# Shaping a minibinder against a bacterial DUF4325 protein

The surface our binder covered on this bacterial DUF4325 domain-containing protein had two parts: a polar patch where loops met the start of a helix, and a helical stretch with exposed hydrophobic side chains. The 78-residue minibinder laid its third helix across both, with its first helix alongside. Every structure and every effect on binding here came from computation rather than experiment.

Target sequence: MNTIIISQFSNEAASKTKGLILREHIEKFLSANEECITVDFKGITRFASPFFNNSFSALALIYGFSVIRSIHLINIDEVGRMTYETSLSNAEMVSDHPEQINQINQIIENTPKKVML

Starting binder: MSVRERIEALIEFARQNPEHEEERAELIREALEEYRKIEEEIEEAKEEGDEEKLERLEDEGEDIFNKLFSKIMKLLLQ

Predicted starting complex, target first:
């Protein structure tokens, strides 16, 4: 069982720094071709986009959106799920519109590609 | 680029598409109202020297931008 418990390294799911820690945990499983990854949000009540942008969404740009969407999120409240979905949807829209990438990248400045480097 | 500057750039980008102007203007107004409140709290946190609160407020500002970006781009890319 491949379960990552966020409360072991963060009180919140909000900051870029904590998002990068989650990214490292998930990436260890993905690079080893592990399946049935679960992320447990028990006890987490504060959420913000930088966390998700720098974890799930950054990995989706590398490993694929279907792979990242297969990760099970448990004990996450509605605010957290909405924040996750918004982050992933935004990354996918940017990825899917190559004719507008330059203009969109200039608007975002803090794009997933820039963050992943 | 600050969150305010990114919101303003998104507005300029959206002007290239005349469809849904009233709906996106409403979304922009709502986001700017929310962000104005965050800016006030940021100034208070700076005066207090409260770095933890400042970080949380900056994360909230990013969240406002990301939600606005999602809504606007869905209208423009329908």
């Amino acid at each position: 069982m491949n379960t990552i418990i966020i409360s072991q390294f963060s009180n919140e799911a909000a900051s870029k720094t904590k998002g990068l820690i989650l990214r490292e945990h998930i990436e260890k499983f993905l690079s080893a071709n592990e399946e049935c990854i679960t992320v447990d949000f028990k006890g987490i009540t504060r959420f913000a986009s930088p966390f998700f942008n720098n974890s799930f969404s950054a990995l989706a740009l590398i490993y694929g959106f279907s792979v990242i969407r297969s990760i099970h999120l448990i004990n996450i409240d509605e605010v957290g799920r909405m924040t996750y979905e918004t982050s992933l949807s935004n990354a996918e829209m940017v990825s899917d519109h190559p004719e507008q990438i330059n203009q969109i990248n200039q608007i975002i400045e803090n794009t997933p590609k820039k963050v992943m480097l | 680029m600050s969150v305010r500057e990114r919101i303003e750039a998104l507005i300029e980008f959206a002007r290239q598409n005349p469809e849904h102007e009233e709906e996106r203007a409403e979304l922009i107004r709502e986001a700017l109202e929310e962000y104005r409140k965050i800016e006030e709290e940021i100034e208070e946190a700076k005066e207090e020297g409260d770095e933890e609160k400042l970080e949380r407020l900056e994360d909230e500002g990013e969240d406002i931008f990301n939600k606005l970006f999602s809504k606007i781009m869905k209208l423009l890319l329908q």

Each mutant was built on, and compared with, the best design so far, which I'll call the reference.

## 1. N66L

We began in helix 3 with N66L, which was expected to hurt binding. The asparagine had rested on target S49 and made a backbone hydrogen bond to N90. Leucine touched S49 and P50, but that bond disappeared, as did two backbone bonds elsewhere. These surroundings probably suited a polar residue better, and the asparagine stayed.

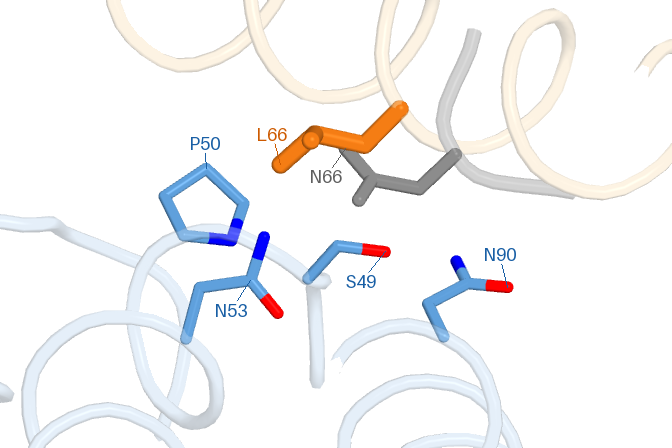
N66L beside target S49, P50, N53 and N90, with the old side chain gray, the new one orange and target residues blue. In every panel, a dashed line is a polar contact in that particular model; the discussion ignores those that don't recur across predictions.

## 2. M1S/D59S/F69Y/M73F

Together, M1S/D59S/F69Y/M73F were expected to hurt badly and were dropped. Binder F69 and M73 had covered a hydrophobic patch including target M93, V94 and I104. An added hydroxyl and a bulkier ring may have fitted poorly there, but the mutant could not be placed reliably, and no single change could be blamed.

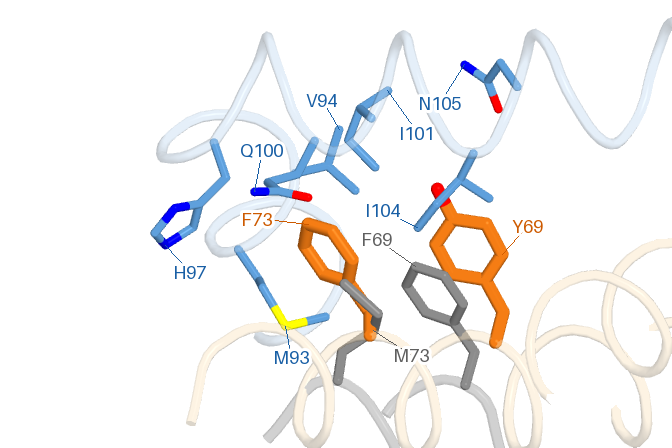
M73F and F69Y among target M93, V94, I101 and I104.

## 3. D63N

D63N was expected to help, and it became the reference. This helix 3 aspartate had hydrogen-bonded to both the backbone and side chain of target S49. Asparagine kept those bonds and added contact with A48. A neutral amide plausibly cost less to bury than a charged carboxylate.

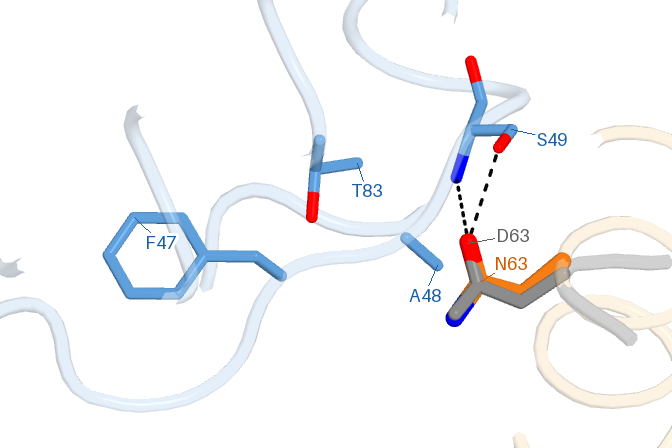
D63N with target F47, A48, S49 and T83.

## 4. D59E

The prediction for D59E was that it would help, so it was carried forward. Aspartate, a helical turn before binder N63, had leaned on target P50. Glutamate instead lay against A14 and S15 and formed a salt bridge with R46. Its extra reach apparently outweighed coming near the target's negatively charged E12.

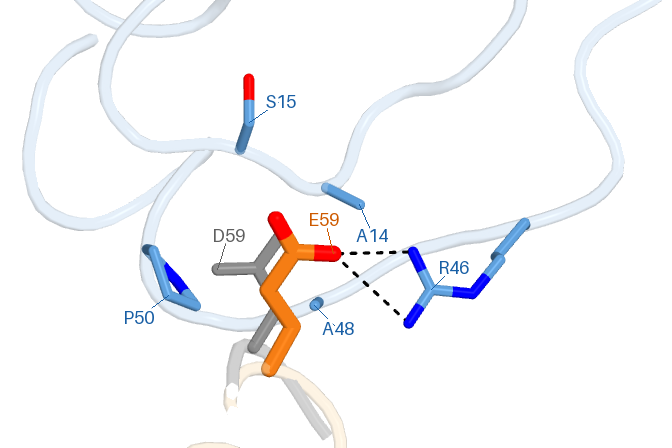
D59E near target A14, S15, R46 and P50.

## 5. A9L

In helix 1, A9L was expected to make little difference and was not kept. Alanine had touched target I108, whereas leucine touched I107. With other contacts both gained and lost, the larger side chain seemed only to rearrange the packing.

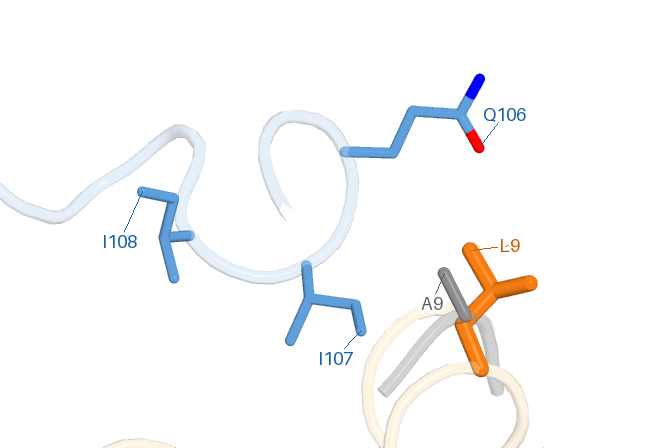
A9L beside target Q106, I107 and I108.

## 6. R56K

R56K left predicted binding about where it was, and the reference stood. Like arginine, lysine at this helix 3 site formed a salt bridge with target E12 and a backbone hydrogen bond to R46. Either long, positive side chain appeared adequate.

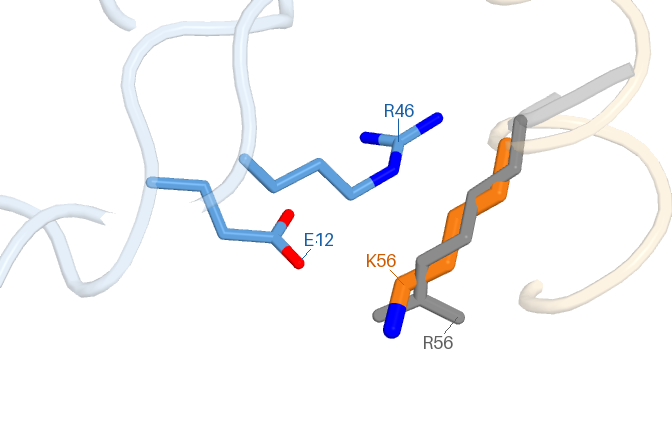
R56K with target E12 and R46.

## 7. F69H

F69H was expected to hurt severely, so phenylalanine stayed. From helix 3, its ring had nestled against target N90, V94 and I101. Histidine hydrogen-bonded to N90 but lost both hydrophobic partners, suggesting that a polar bond was poor compensation for that packing.

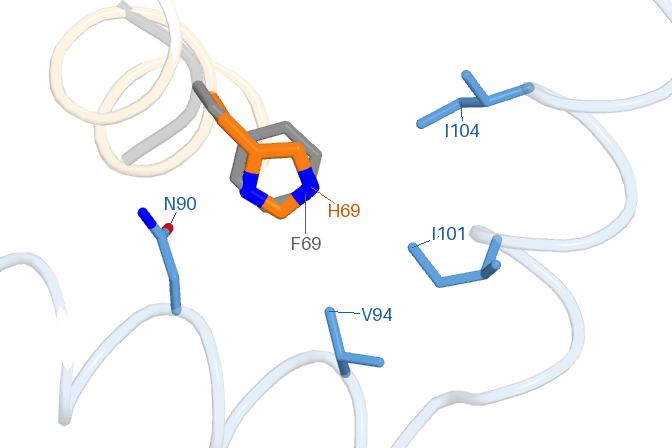
F69H among target N90, V94, I101 and I104.

## 8. A9V

With A9V, no real change in binding was expected. Valine reached target I107 as well as alanine's partner I108, while binder F69 lost touch with target I101. As with leucine, extra bulk brought no evident benefit, and alanine remained.

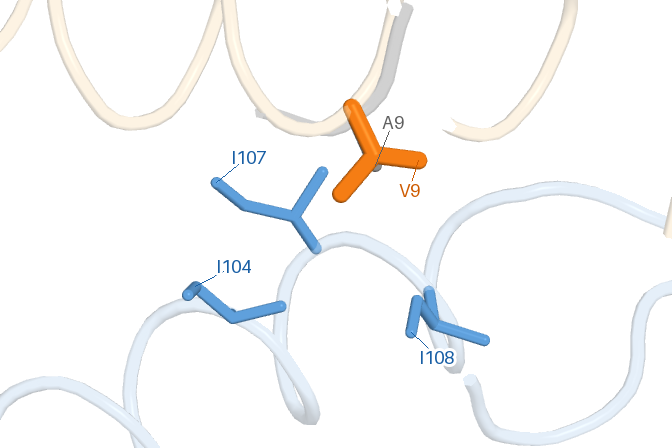
A9V near target I104, I107 and I108.

## 9. M1S/I7M/Q16K/F65Y

The combination M1S/I7M/Q16K/F65Y was expected to help and became the reference. At the binder's N terminus, serine only grazed target I108, where methionine had packed. In helix 1, position 16 still just brushed I107, and neither position 7 nor helix 3's position 65 held a steady target contact before or after. The contacts did not explain the gain, and no one change could take the credit.

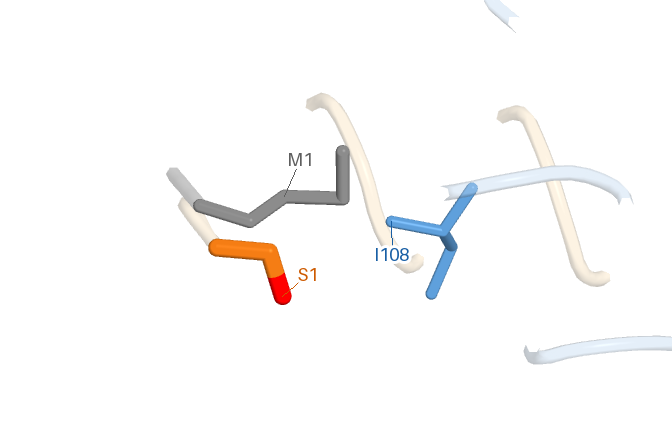
M1S beside target I108.

## 10. E60F

E60F was set aside because it was expected to hurt. The helix 3 glutamate had formed a salt bridge with target R46, which phenylalanine hardly reached. Losing that charge pairing was the likely cost, even with binder E59 next door.

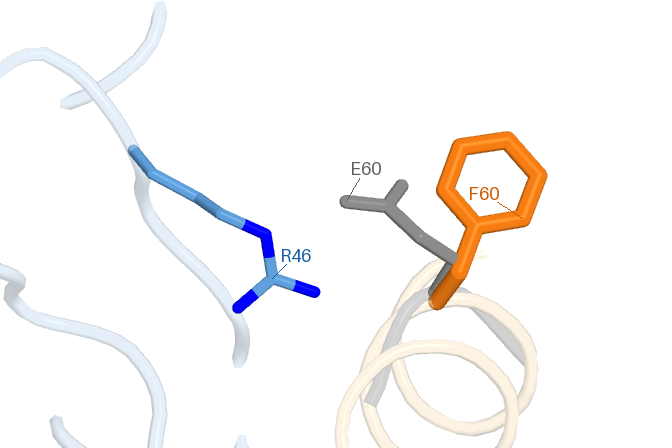
E60F with target R46.

## 11. E12F

Changing the binder's own residue 12, E12F, was expected neither to help nor to hurt. Both side chains lay against target I107 from helix 1, so an aromatic ring found no new partner. The reference kept its glutamate.

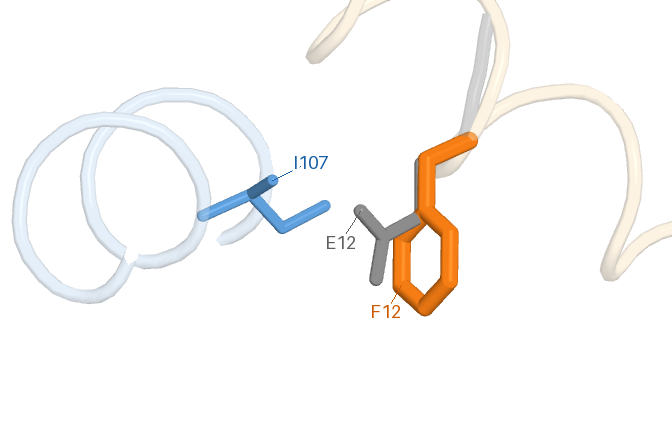
Binder E12F beside target I107.

## 12. E55Y

E55Y was predicted to be roughly neutral and was not adopted. This helix 3 glutamate had only skimmed target S15, and tyrosine made no lasting contact. Binder N66 lost a hydrogen bond to target N90, at no apparent cost.

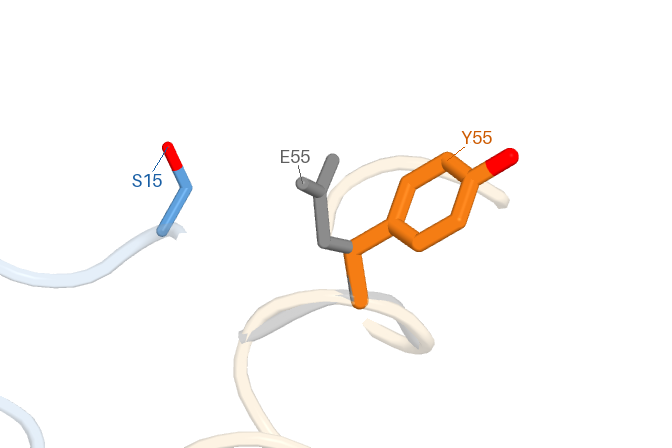
E55Y near target S15.

## 13. F13Q/M73L/K74L/L76Y

The mutant F13Q/M73L/K74L/L76Y was expected to hurt binding greatly and was discarded. In helix 1, F13 had covered target Q100, Q103 and I104, while the three helix 3 residues between them met M93 and Q100. Disturbing both helices may have undone this end of the interface, but no dependable complex emerged to show how.

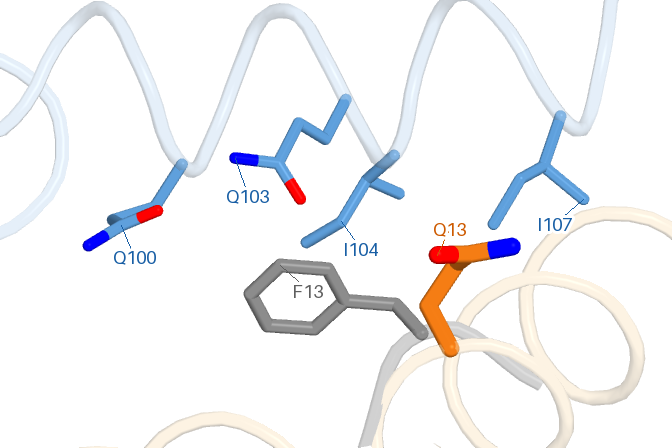
F13Q, laid onto the earlier design's pose, with target Q100, Q103, I104 and I107.

## 14. F69I

A large loss of binding was expected from F69I, and the reference held. Isoleucine met target I104 and I108 in place of phenylalanine's N90, V94 and I101, and several helix 1 contacts fell away. Hydrophobicity alone seemed insufficient, so the ring's size and flat shape probably mattered too.

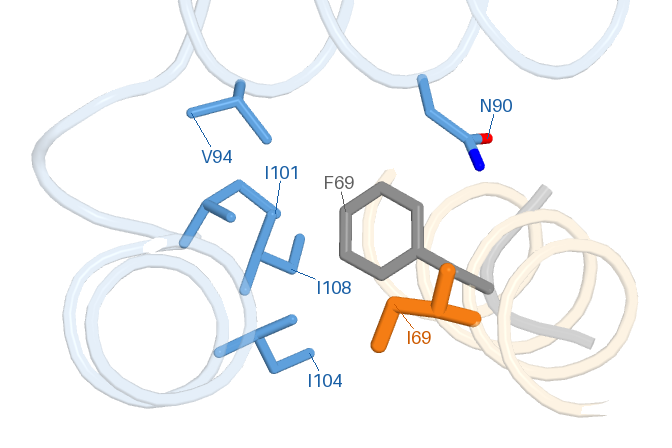
F69I among target N90, V94, I101, I104 and I108.

## 15. E59R

Reversing a charge with E59R was expected to hurt sharply. Arginine still lay against target A14 and S15 and even paired with the target's E12. However, the salt bridge to R46 vanished, along with binder R56's backbone bond to it. R46 appeared to be the more valuable partner, and glutamate stayed.

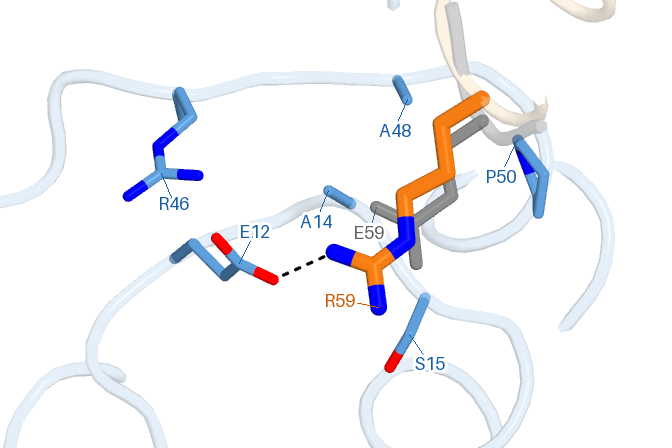
E59R with target E12, A14, S15 and R46.

## 16. E5P/E60Q/F69N/L77P

E5P/E60Q/F69N/L77P was expected to do serious harm and went no further. It removed the charge that paired with target R46 and the ring that met V94 and I101. It also put prolines, which tend to break helices, into helices 1 and 3. Any of these could have contributed, and the mutant's position on the target was too uncertain to interpret.

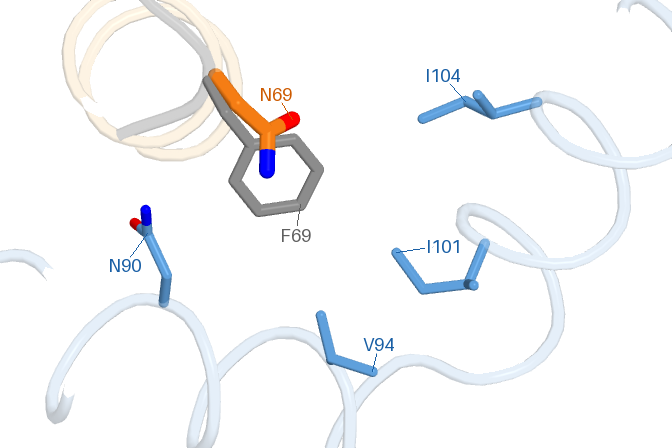
F69N, laid onto the earlier design's pose, with target N90, V94, I101 and I104.

## 17. K74I

Near the end of helix 3, K74I was expected to hurt a great deal, so lysine remained. Its long chain had lain against target M93, which the shorter, branched isoleucine scarcely touched, and binder M73 also lost target Q100. Reach may have mattered, though these modest shifts did not fully explain so large an effect.

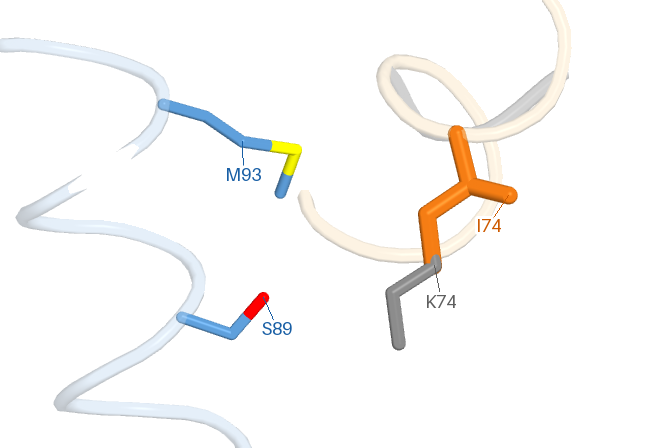
K74I beside target S89 and M93.

## 18. E12K

The binder change E12K was expected to leave binding much the same and was not kept. Lysine rested on target I107, as glutamate and phenylalanine had, suggesting that this contact was indifferent to charge.

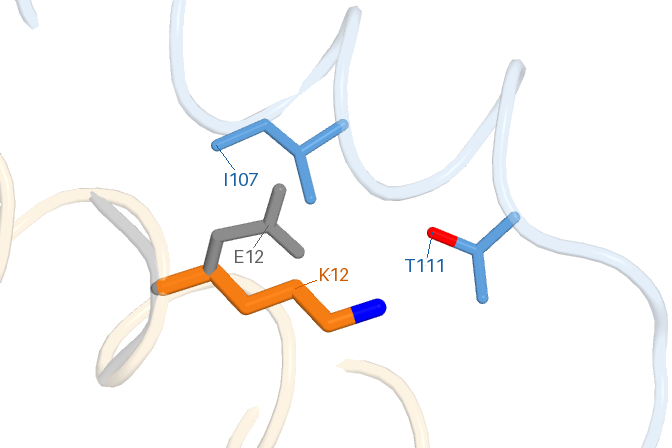
Binder E12K near target I107 and T111.

## 19. N66D

For N66D, the expectation was no appreciable change, and asparagine stayed. Aspartate kept the packing on target S49 and the backbone bond to N90, while trading the other N90 hydrogen bond for bonds to S49 and N53. Unlike leucine, it could join this polar network, which may explain why it was tolerated.

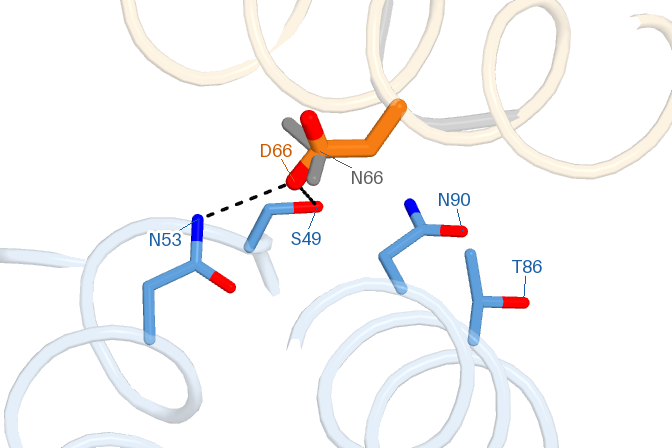
N66D with target S49, N53, T86 and N90.

## What this target wants from a binder

The best design was mutant 9, carrying M1S/I7M/Q16K/D59E/D63N/F65Y. It was expected to bind far better than the start, and its interface was predicted with confidence.

Final binder: SSVRERMEALIEFARKNPEHEEERAELIREALEEYRKIEEEIEEAKEEGDEEKLERLEEEGENIYNKLFSKIMKLLLQ

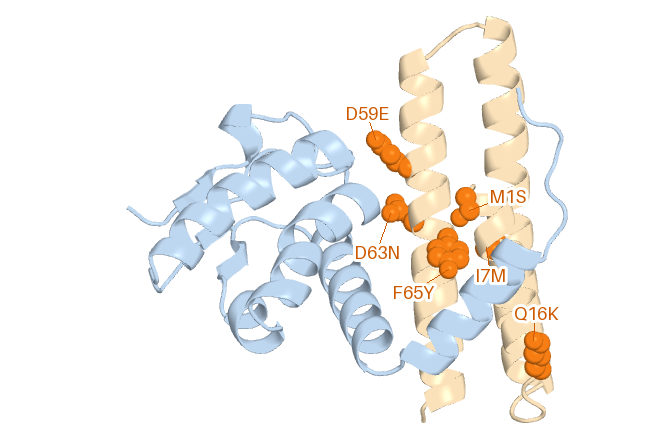
The final complex, with the target pale blue, the binder pale orange and side chains that differ from the start as orange spheres.

At the polar end of the site, the predictions favored glutamates at binder positions 59 and 60, both paired with target R46. In the middle they favored small hydrogen-bonding residues: asparagine at 63 against target F47, A48 and S49, and asparagine or aspartate at 66 between S49 and N90.

At the hydrophobic end, they favored phenylalanine at binder position 69 against target N90, V94 and I101, and lysine over isoleucine at 74 beside M93. Binder F13, M73, L76 and L77 completed that packing, although they were only ever changed in groups. Binder positions 9, 12, 55 and 56 tolerated the substitutions tried without gaining from them.

The predictions argued against removing or reversing the negative charges facing target R46, putting leucine at binder position 66, shortening lysine 74 to isoleucine, and replacing the phenylalanine at 69, even with the ring of histidine or the hydrophobic chain of isoleucine.